The starting design is a 91-residue minibinder that lays two of its helices against the FAD-binding PCMH-type domain of indole-3-acetaldehyde oxidase from Arabidopsis thaliana.

Target sequence: VDSGMYRWCSPASVEELSSLLEACKANSNTVSMKLVAGNTSMGYYKDEREQNYDKYIDITRIPHLKEIRENQNGVEIGSVVTISKVIAALKEIRVSPGVEKIFGKLATHMEMIAARFIRNFGSIGGNLVMAQRKQFPSDMATILLAAGAFVNIMSSSRGLEKLTLEEFLERSPLEAHDLVLSIEIPFWHS

Starting design: SSEDEREIERIIEEIERYVGILERLVREMVRLARRGADYARVIRYIRERLLRMPELTNEEVIEKFLQFADRSKRIHRIVMAMRRREARRRR

Predicted structure:
């Protein structure tokens, strides 16, 4: 028996995910781990080599990562939300005419990306991690940079962090046991 | 008709100001890229520059940044390729 943990895990909360990631990191010399998007061998991050892993963690069942939440200062978008859902949500924001106009422009630019990438390609969080790994902002990352976006990260070694997207893209790539939880797009008040 | 001439002149001045802003942004982007700055750092600098222009509203900052960003990726790629070719020649 490899680690005493189930080979396939589907945590239902960020707290369960955090506990799993900490356990996997503590045993990282003997237990390999891969984040996956549902029941597929391809993995959540598209650049990972195909190989057998001791542990697979499906992050698509965590409500907090799937939600889009509006608050007084902006919109928080869970990391596994698809680009198509982000576009729809931005078009529906009704905070003020000024904010509606800006968010409408952001959505329009994002629609051009969706057409170029065969619609529904990837999640917003996966897109940003891949941009960081390639050390070149994706078209999505460029739009989010224009919007002044922030990235919320869960790190097993550093805990919860909130970075500007610029800071995120300048850092070394996320380690295997860290992940983006959400992106925040601030409201631009007049 | 002198009123029409003044309106034409205002429109020309707006166009010239817009072109001037774009020219400055492109020149700064090329300068930073020649010194080895990656694209994310260039974009951060350009966004911060636009935010500090008192003549621009927040909507104008967003619009100009998005228009600039659509074109700036190619320019940055060209400059980085030029840097790589120069490094190879000095070997």
């Amino acid at each position: 028996v490899d680690s005493g943990m189930y080979r396939w895990c589907s945590p239902a909360s960020v707290e369960e995910l955090s506990s799993l990631l900490e356990a996997c990191k503590a045993n990282s010399n003997t237990v390999s781990m891969k984040l996956v998007a549902g029941n597929t061998s391809m993995g959540y991050y598209k650049d990972e080599r195909e190989q057998n892993y001791d542990k697979y963690i499906d992050i698509t069942r965590i409500p907090h990562l799937k939600e889009i939440r509006e608050n007084q200062n902006g919109v928080e978008i869970g990391s596994v939300v698809t680009i198509s859902k982000v576009i729809a949500a931005l078009k529906e924001i009704r905070v003020s005419p000024g904010v509606e106009k800006i968010f409408g422009k952001l959505a329009t630019h994002m629609e051009m990306i969706a057409a170029r990438f065969i619609r529904n390609f990837g999640s917003i969080g996966g897109n940003l991690v891949m941009a960081q790994r390639k050390q070149f902002p994706s078209d999505m990352a460029t739009i989010l940079l224009a919007a002044g976006a922030f990235v919320n990260i869960m790190s097993s070694s550093r805990g919860l962090e909130k970075l500007t997207l610029e800071e995120f893209l300048e850092r070394s790539p996320l380690e295997a046991h860290d992940l983006v939880l959400s992106i925040e797009i601030p409201f631009w008040h007049s | 008709s002198s009123e029409d001439e003044r309106e034409i002149e205002r429109i020309i001045e707006e166009i010239e100001r817009y072109v001037g802003i774009l020219e400055r942004l492109v020149r700064e982007m090329v300068r930073l890229a020649r010194r080895g700055a990656d694209y994310a750092r260039v974009i951060r600098y350009i966004r911060e520059r636009l935010l500090r222009m008192p003549e621009l509203t927040n909507e104008e900052v967003i619009e100009k940044f998005l228009q600039f960003a659509d074109r700036s990726k190619r320019i940055h790629r060209i400059v980085m390729a030029m840097r790589r070719r120069e490094a190879r020649r000095r070997r």

All structures here are computed, and every statement about binding rests on those predictions, with nothing measured.

Along the binder's third helix, Y39 rests on target F136 and P137, R41 pairs with target E170, and R47 hydrogen-bonds to the target backbone. From the fourth helix, I62, F65 and L66 cover a largely nonpolar surface that includes target I102, L145 and A146, while E59, E63 and K73 form salt bridges. Both helices gather around target W188. Each variant is made from the working design, meaning the best one so far, and compared with it.

With I to L at position 62, the predicted interface is far better than that of the starting design. Isoleucine touches target I102 and W188, and leucine keeps both while also reaching K105, L106 and A146. The two side chains are the same size, but leucine branches farther from the backbone, which probably suits the shape of this pocket. Binder R77 also gains contact with target F136. L62 is carried forward.

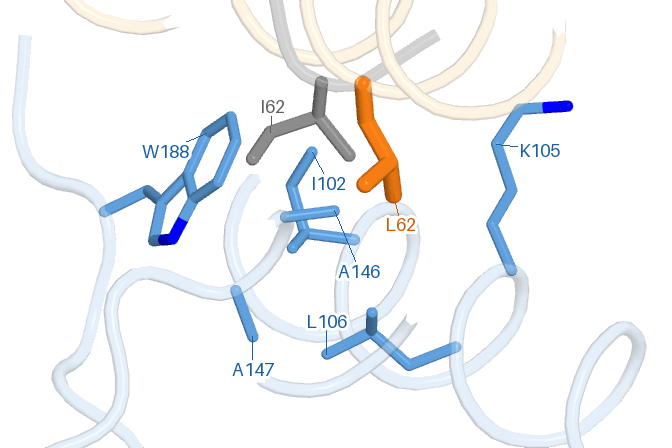
I to L at position 62 among target I102, K105, L106, A146 and W188, with the old side chain gray, the new one orange and target residues blue. The close-ups each come from a single predicted structure, whose polar contacts are dashed; the text follows the consensus of the predictions, so the two can differ.

Given A to Q at position 40 and E to D at position 59, the binder is expected to hold the target far less firmly. A40 sits against target E166 and L169, and E59 lies along target K101 and K105. The variant cannot be placed reliably, so its contacts are unknown. Glutamine may crowd a space that suits alanine, though the pair does not isolate that effect. Neither substitution is kept.

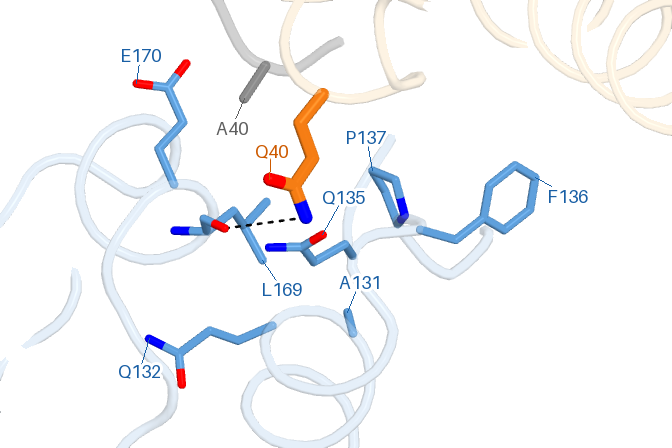
A to Q at position 40, with target F136, P137, L169 and E170.

L to P at position 66 leaves the binder far behind the working design in the predictions. Leucine fits against target H109, I143 and A146, whereas the proline variant has no dependable bound arrangement. Proline lacks the backbone hydrogen that a helix needs for bonding, so it plausibly distorts the fourth helix as well as removing nonpolar contact. L66 stays.

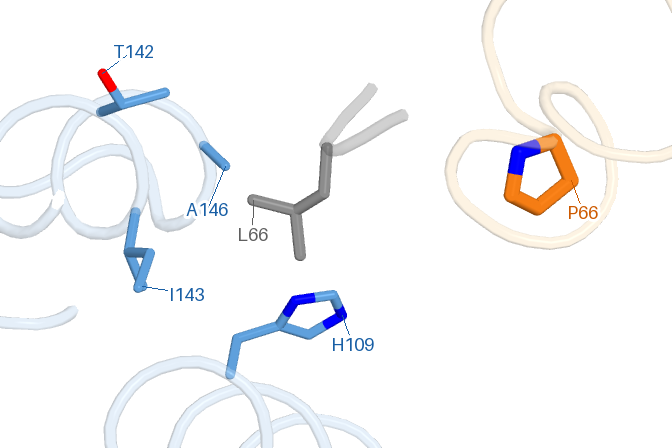
L to P at position 66, overlaid on the earlier pose beside target H109, I143 and A146.

Combining V to D at position 61 with F to I at position 65 gives a much poorer computed interface. V61 touches target W188 and F65 covers target L145 and A146, but the variant's placement is too uncertain to read. Burying a charge beside tryptophan could be costly, although the two changes cannot be separated here. Both are dropped.

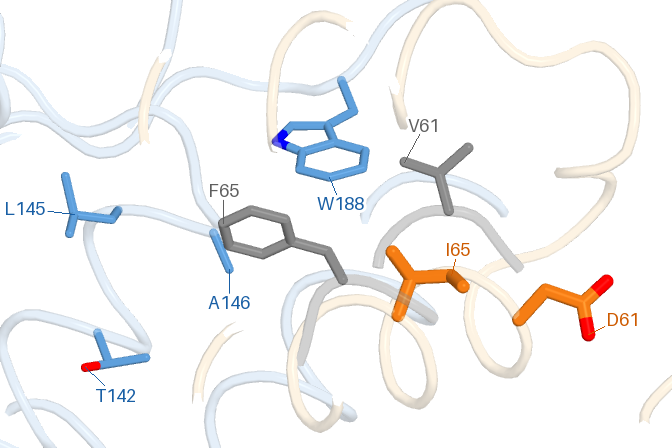
V to D at position 61 and F to I at position 65, overlaid on the earlier pose near target L145, A146 and W188.

With N to V at position 58, the modelled grip is weaker. Both side chains touch target I102 and W188, so the contacts do not explain the difference. The working design keeps N58.

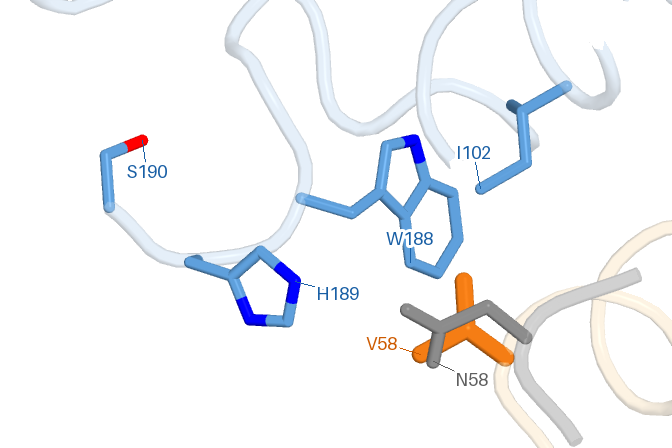
N to V at position 58, beside target I102, W188, H189 and S190.

D to S at position 38 is predicted to outperform the working design. In this binder loop, aspartate puts a negative charge close to target E170. Serine stays in contact and forms a hydrogen bond with that glutamate, so the gain probably comes from trading repulsion for attraction. S38 joins the working design.

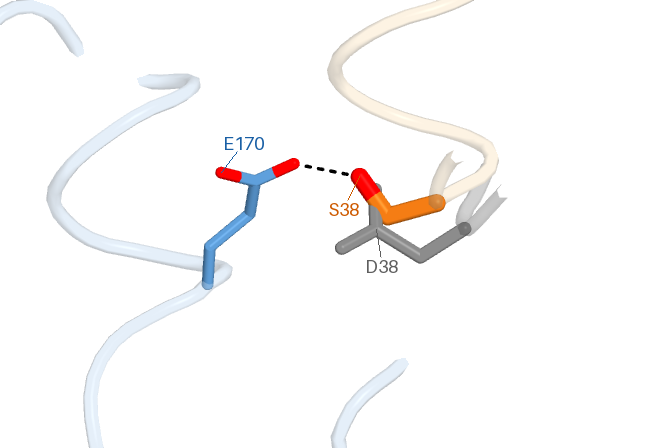
D to S at position 38, next to target E170.

For N to D at position 58 with A to R at position 87, the predicted interface is far worse. D58 still touches target I102 and W188 and adds a hydrogen bond to S190, while position 87 has no lasting target contact in either form. Elsewhere, binder E63 gains packing against target K105 and S38 loses its packing against target E170. A charge beside nonpolar residues may cost more than the new bond returns, but an effect of R87 cannot be excluded. The pair is set aside.

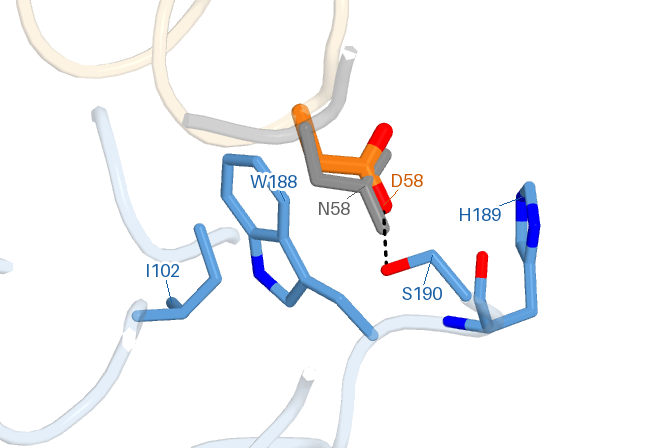
N to D at position 58, with target I102, W188, H189 and S190.

With E to L at position 63 and K to W at position 73, the binder is expected to hold on far more loosely. E63 forms a salt bridge with target K105 and a hydrogen bond with H109, whereas leucine only grazes H109. Tryptophan lies against target F136 and P137 but gives up lysine's salt bridge to D139 and hydrogen bond to T142. Binder Y39 and N58 also lose some packing. The lost polar pairings are a likely cause, and E63 and K73 remain.

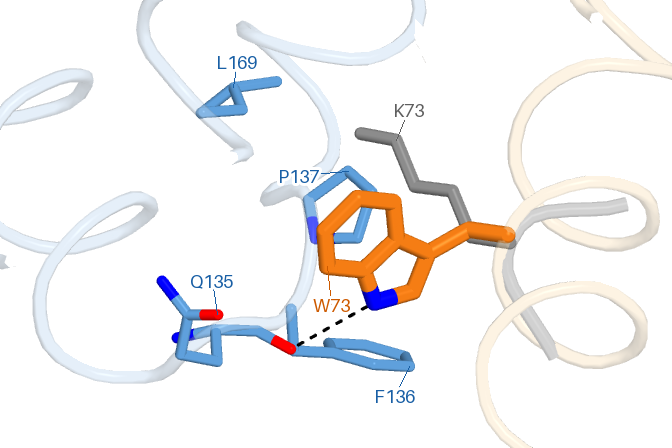
K to W at position 73 near target F136 and P137, with the old binder superimposed on the new pose.

E to D at position 59 together with K to Q at position 73 falls short of the working design in the computed ranking. D59 keeps contact with target K101 and K105 and forms salt bridges to both. Q73 retains the hydrogen bond to target T142 but loses D139 and F136, and binder N58 slips off target I102. These contacts point toward the missing lysine without proving it responsible. Neither change is adopted.

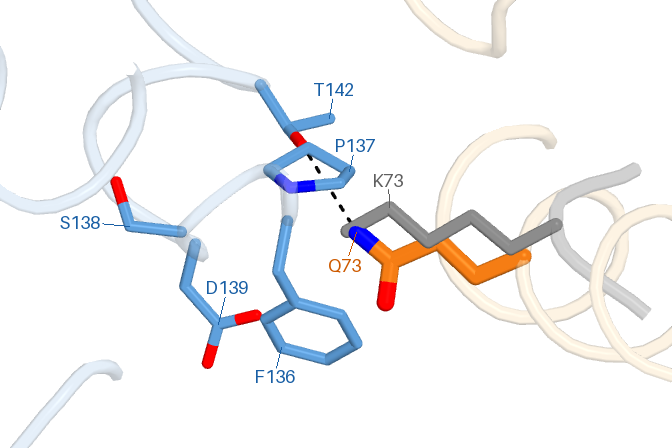
K to Q at position 73, with target F136, D139 and T142.

For R to D at position 47, the modelled interface is much worse. Arginine donates hydrogen bonds to the backbone of target A146 and A147 and leans on A146 and W188. No trustworthy complex emerges with aspartate, which is short and cannot donate those bonds, so it presumably removes an anchor. R47 is retained.

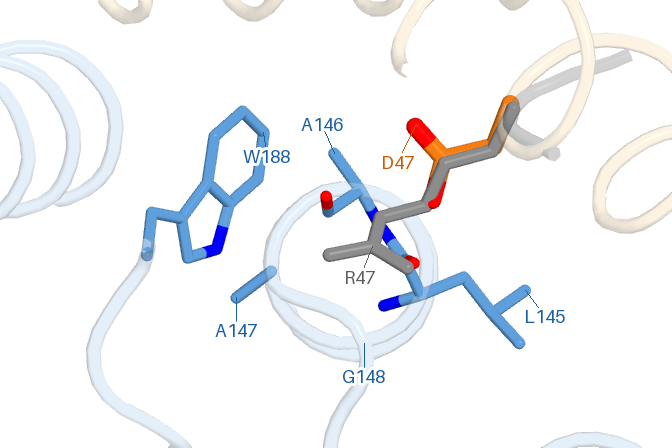
R to D at position 47, overlaid on the earlier pose beside target A146, A147 and W188.

With L to E at position 51 and L to F at position 62, the predicted hold is far weaker. Glutamate scarcely reaches target W188, on which L51 rests. Phenylalanine occupies the same pocket as L62, but binder S38, A40 and N58 all lose packing. The larger ring may shift the binder, or the thinner cover on W188 may matter more. Both leucines stay.

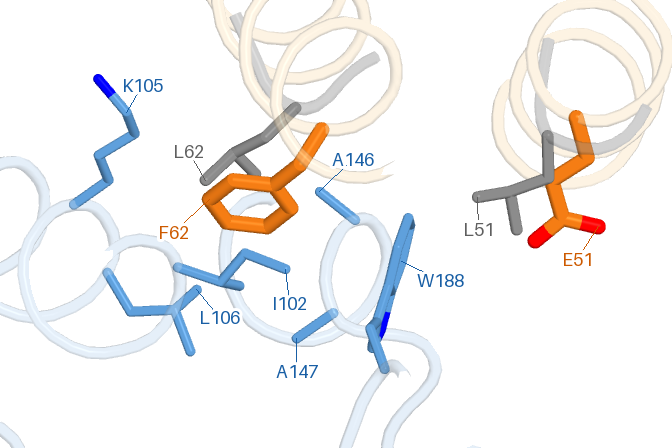
L to E at position 51 and L to F at position 62, among target I102, K105, L106, A146 and W188.

Y to F at position 39 with F to V at position 65 is computed to surpass the working design. F39 keeps tyrosine's contacts with target F136 and P137. The smaller V65 holds target A146 but leaves L145, which binder A40 now reaches, and L62 again touches target A146. Binder K73 loses its hydrogen bond to target T142. The helices may be settling into a better fit, though neither substitution can take sole credit. Both are carried forward.

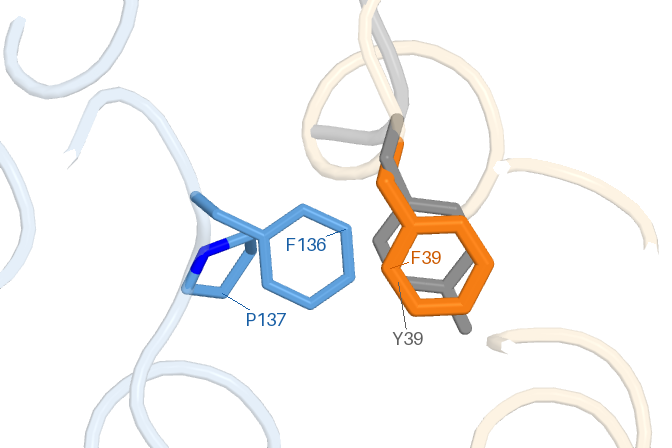
Y to F at position 39, against target F136 and P137.

For R to M at position 41 with L to G at position 51, the predicted interface is worse. Methionine touches target E166 and E170 but cannot replace arginine's salt bridge to E170, and glycine gives up target W188. Binder R44 also loses its salt bridge to target E166, while A40 and R47 lose some packing. Lost charge pairing, lost nonpolar contact and a more flexible helix could all contribute. The working design is unchanged.

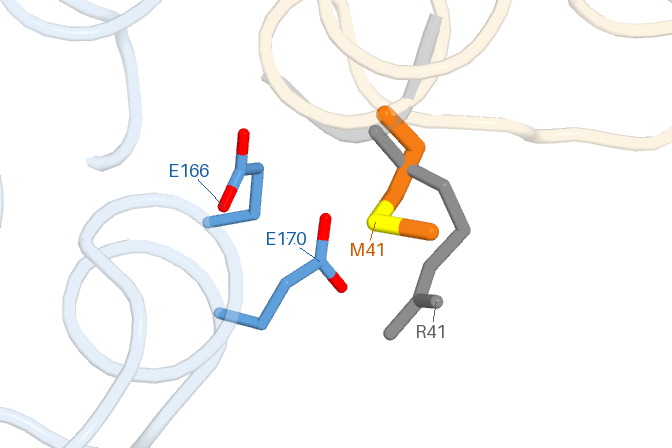
R to M at position 41, beside target E166 and E170.

With F to E at position 39, the binder is expected to hold the target about as firmly. Glutamate lies against target F136 and P137 just as the ring does, which suggests that an aromatic side chain is not essential here. Binder K73 regains its bond to target T142, and H76 meets target F136. With no clear gain, F39 stays.

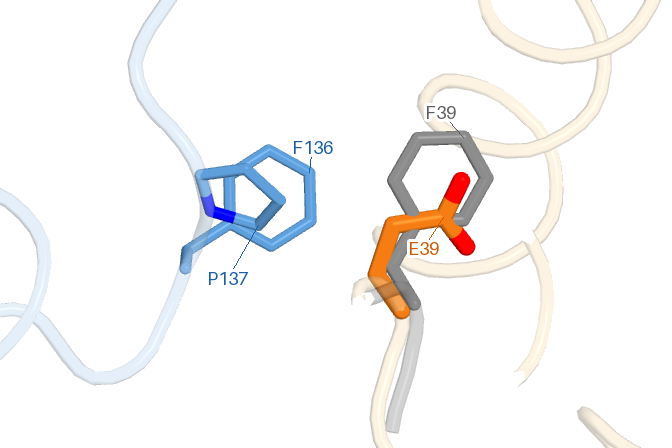
F to E at position 39, with target F136 and P137.

L to P at position 22 with R to P at position 77 comes out ahead of the working design in the predictions. Position 22 lies in a binder loop and makes no consistent target contact before or after. In the fourth helix, P77 gives up arginine's contact with target F136, K73 also leaves that ring, and H76 moves against it. Proline may reshape this stretch of helix, but the contacts do not clearly explain the gain or say which substitution supplies it. Both are kept.

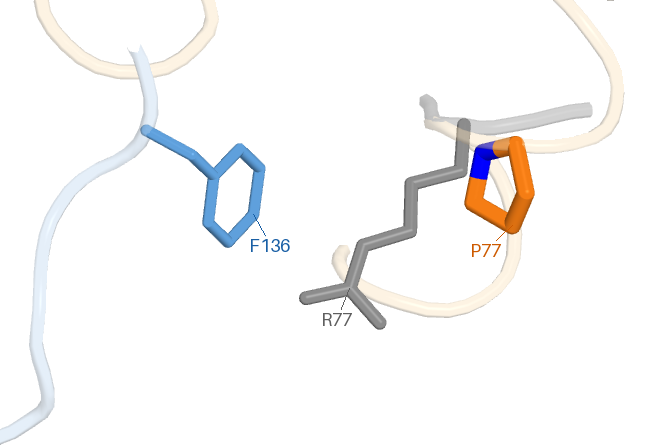
R to P at position 77, near target F136.

The best design overall thus carries P22, S38, F39, L62, V65 and P77. Its interface is modelled with confidence and is predicted to be far better than that of the starting design.

Final sequence: SSEDEREIERIIEEIERYVGIPERLVREMVRLARRGASFARVIRYIRERLLRMPELTNEEVLEKVLQFADRSKRIHPIVMAMRRREARRRR

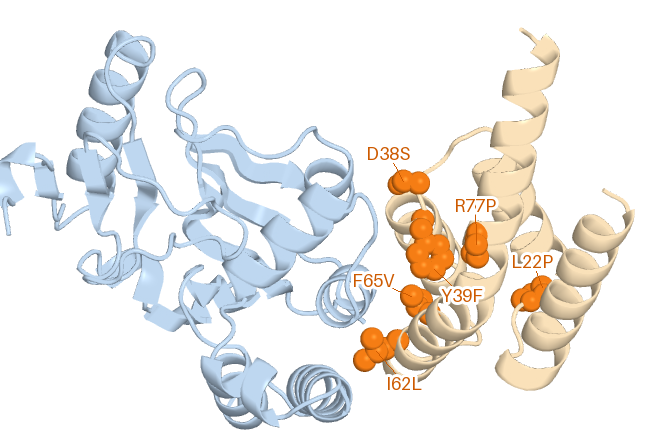
The whole final complex, with the target pale blue, the binder pale orange and the side chains that differ from the start as orange spheres.

Against this target, the predictions favor a closely fitted nonpolar center. Leucine suits binder position 62, in the pocket lined by target I102, K105, L106, A146 and W188. Binder L51 and V61 flank W188, L66 covers target I143 and A146, and valine suffices at position 65, at least alongside F39. Asparagine is preferred at position 58, while position 39 accepts either phenylalanine or glutamate.

Around that center, they favor complementary polar groups: binder R47 reaching the target backbone, S38, R41 and R44 facing acidic target E166 and E170, E63 paired with target K105, and K73 with target D139. They disfavor acidic side chains at positions 38 and 47 and proline at position 66, although proline is accommodated at position 77 on the edge of the interface. Less certainly, because the evidence comes from paired substitutions, they also argue against acids at positions 51, 58 and 61, extra bulk at positions 40 and 62, and giving up the salt bridges at positions 41, 63 and 73.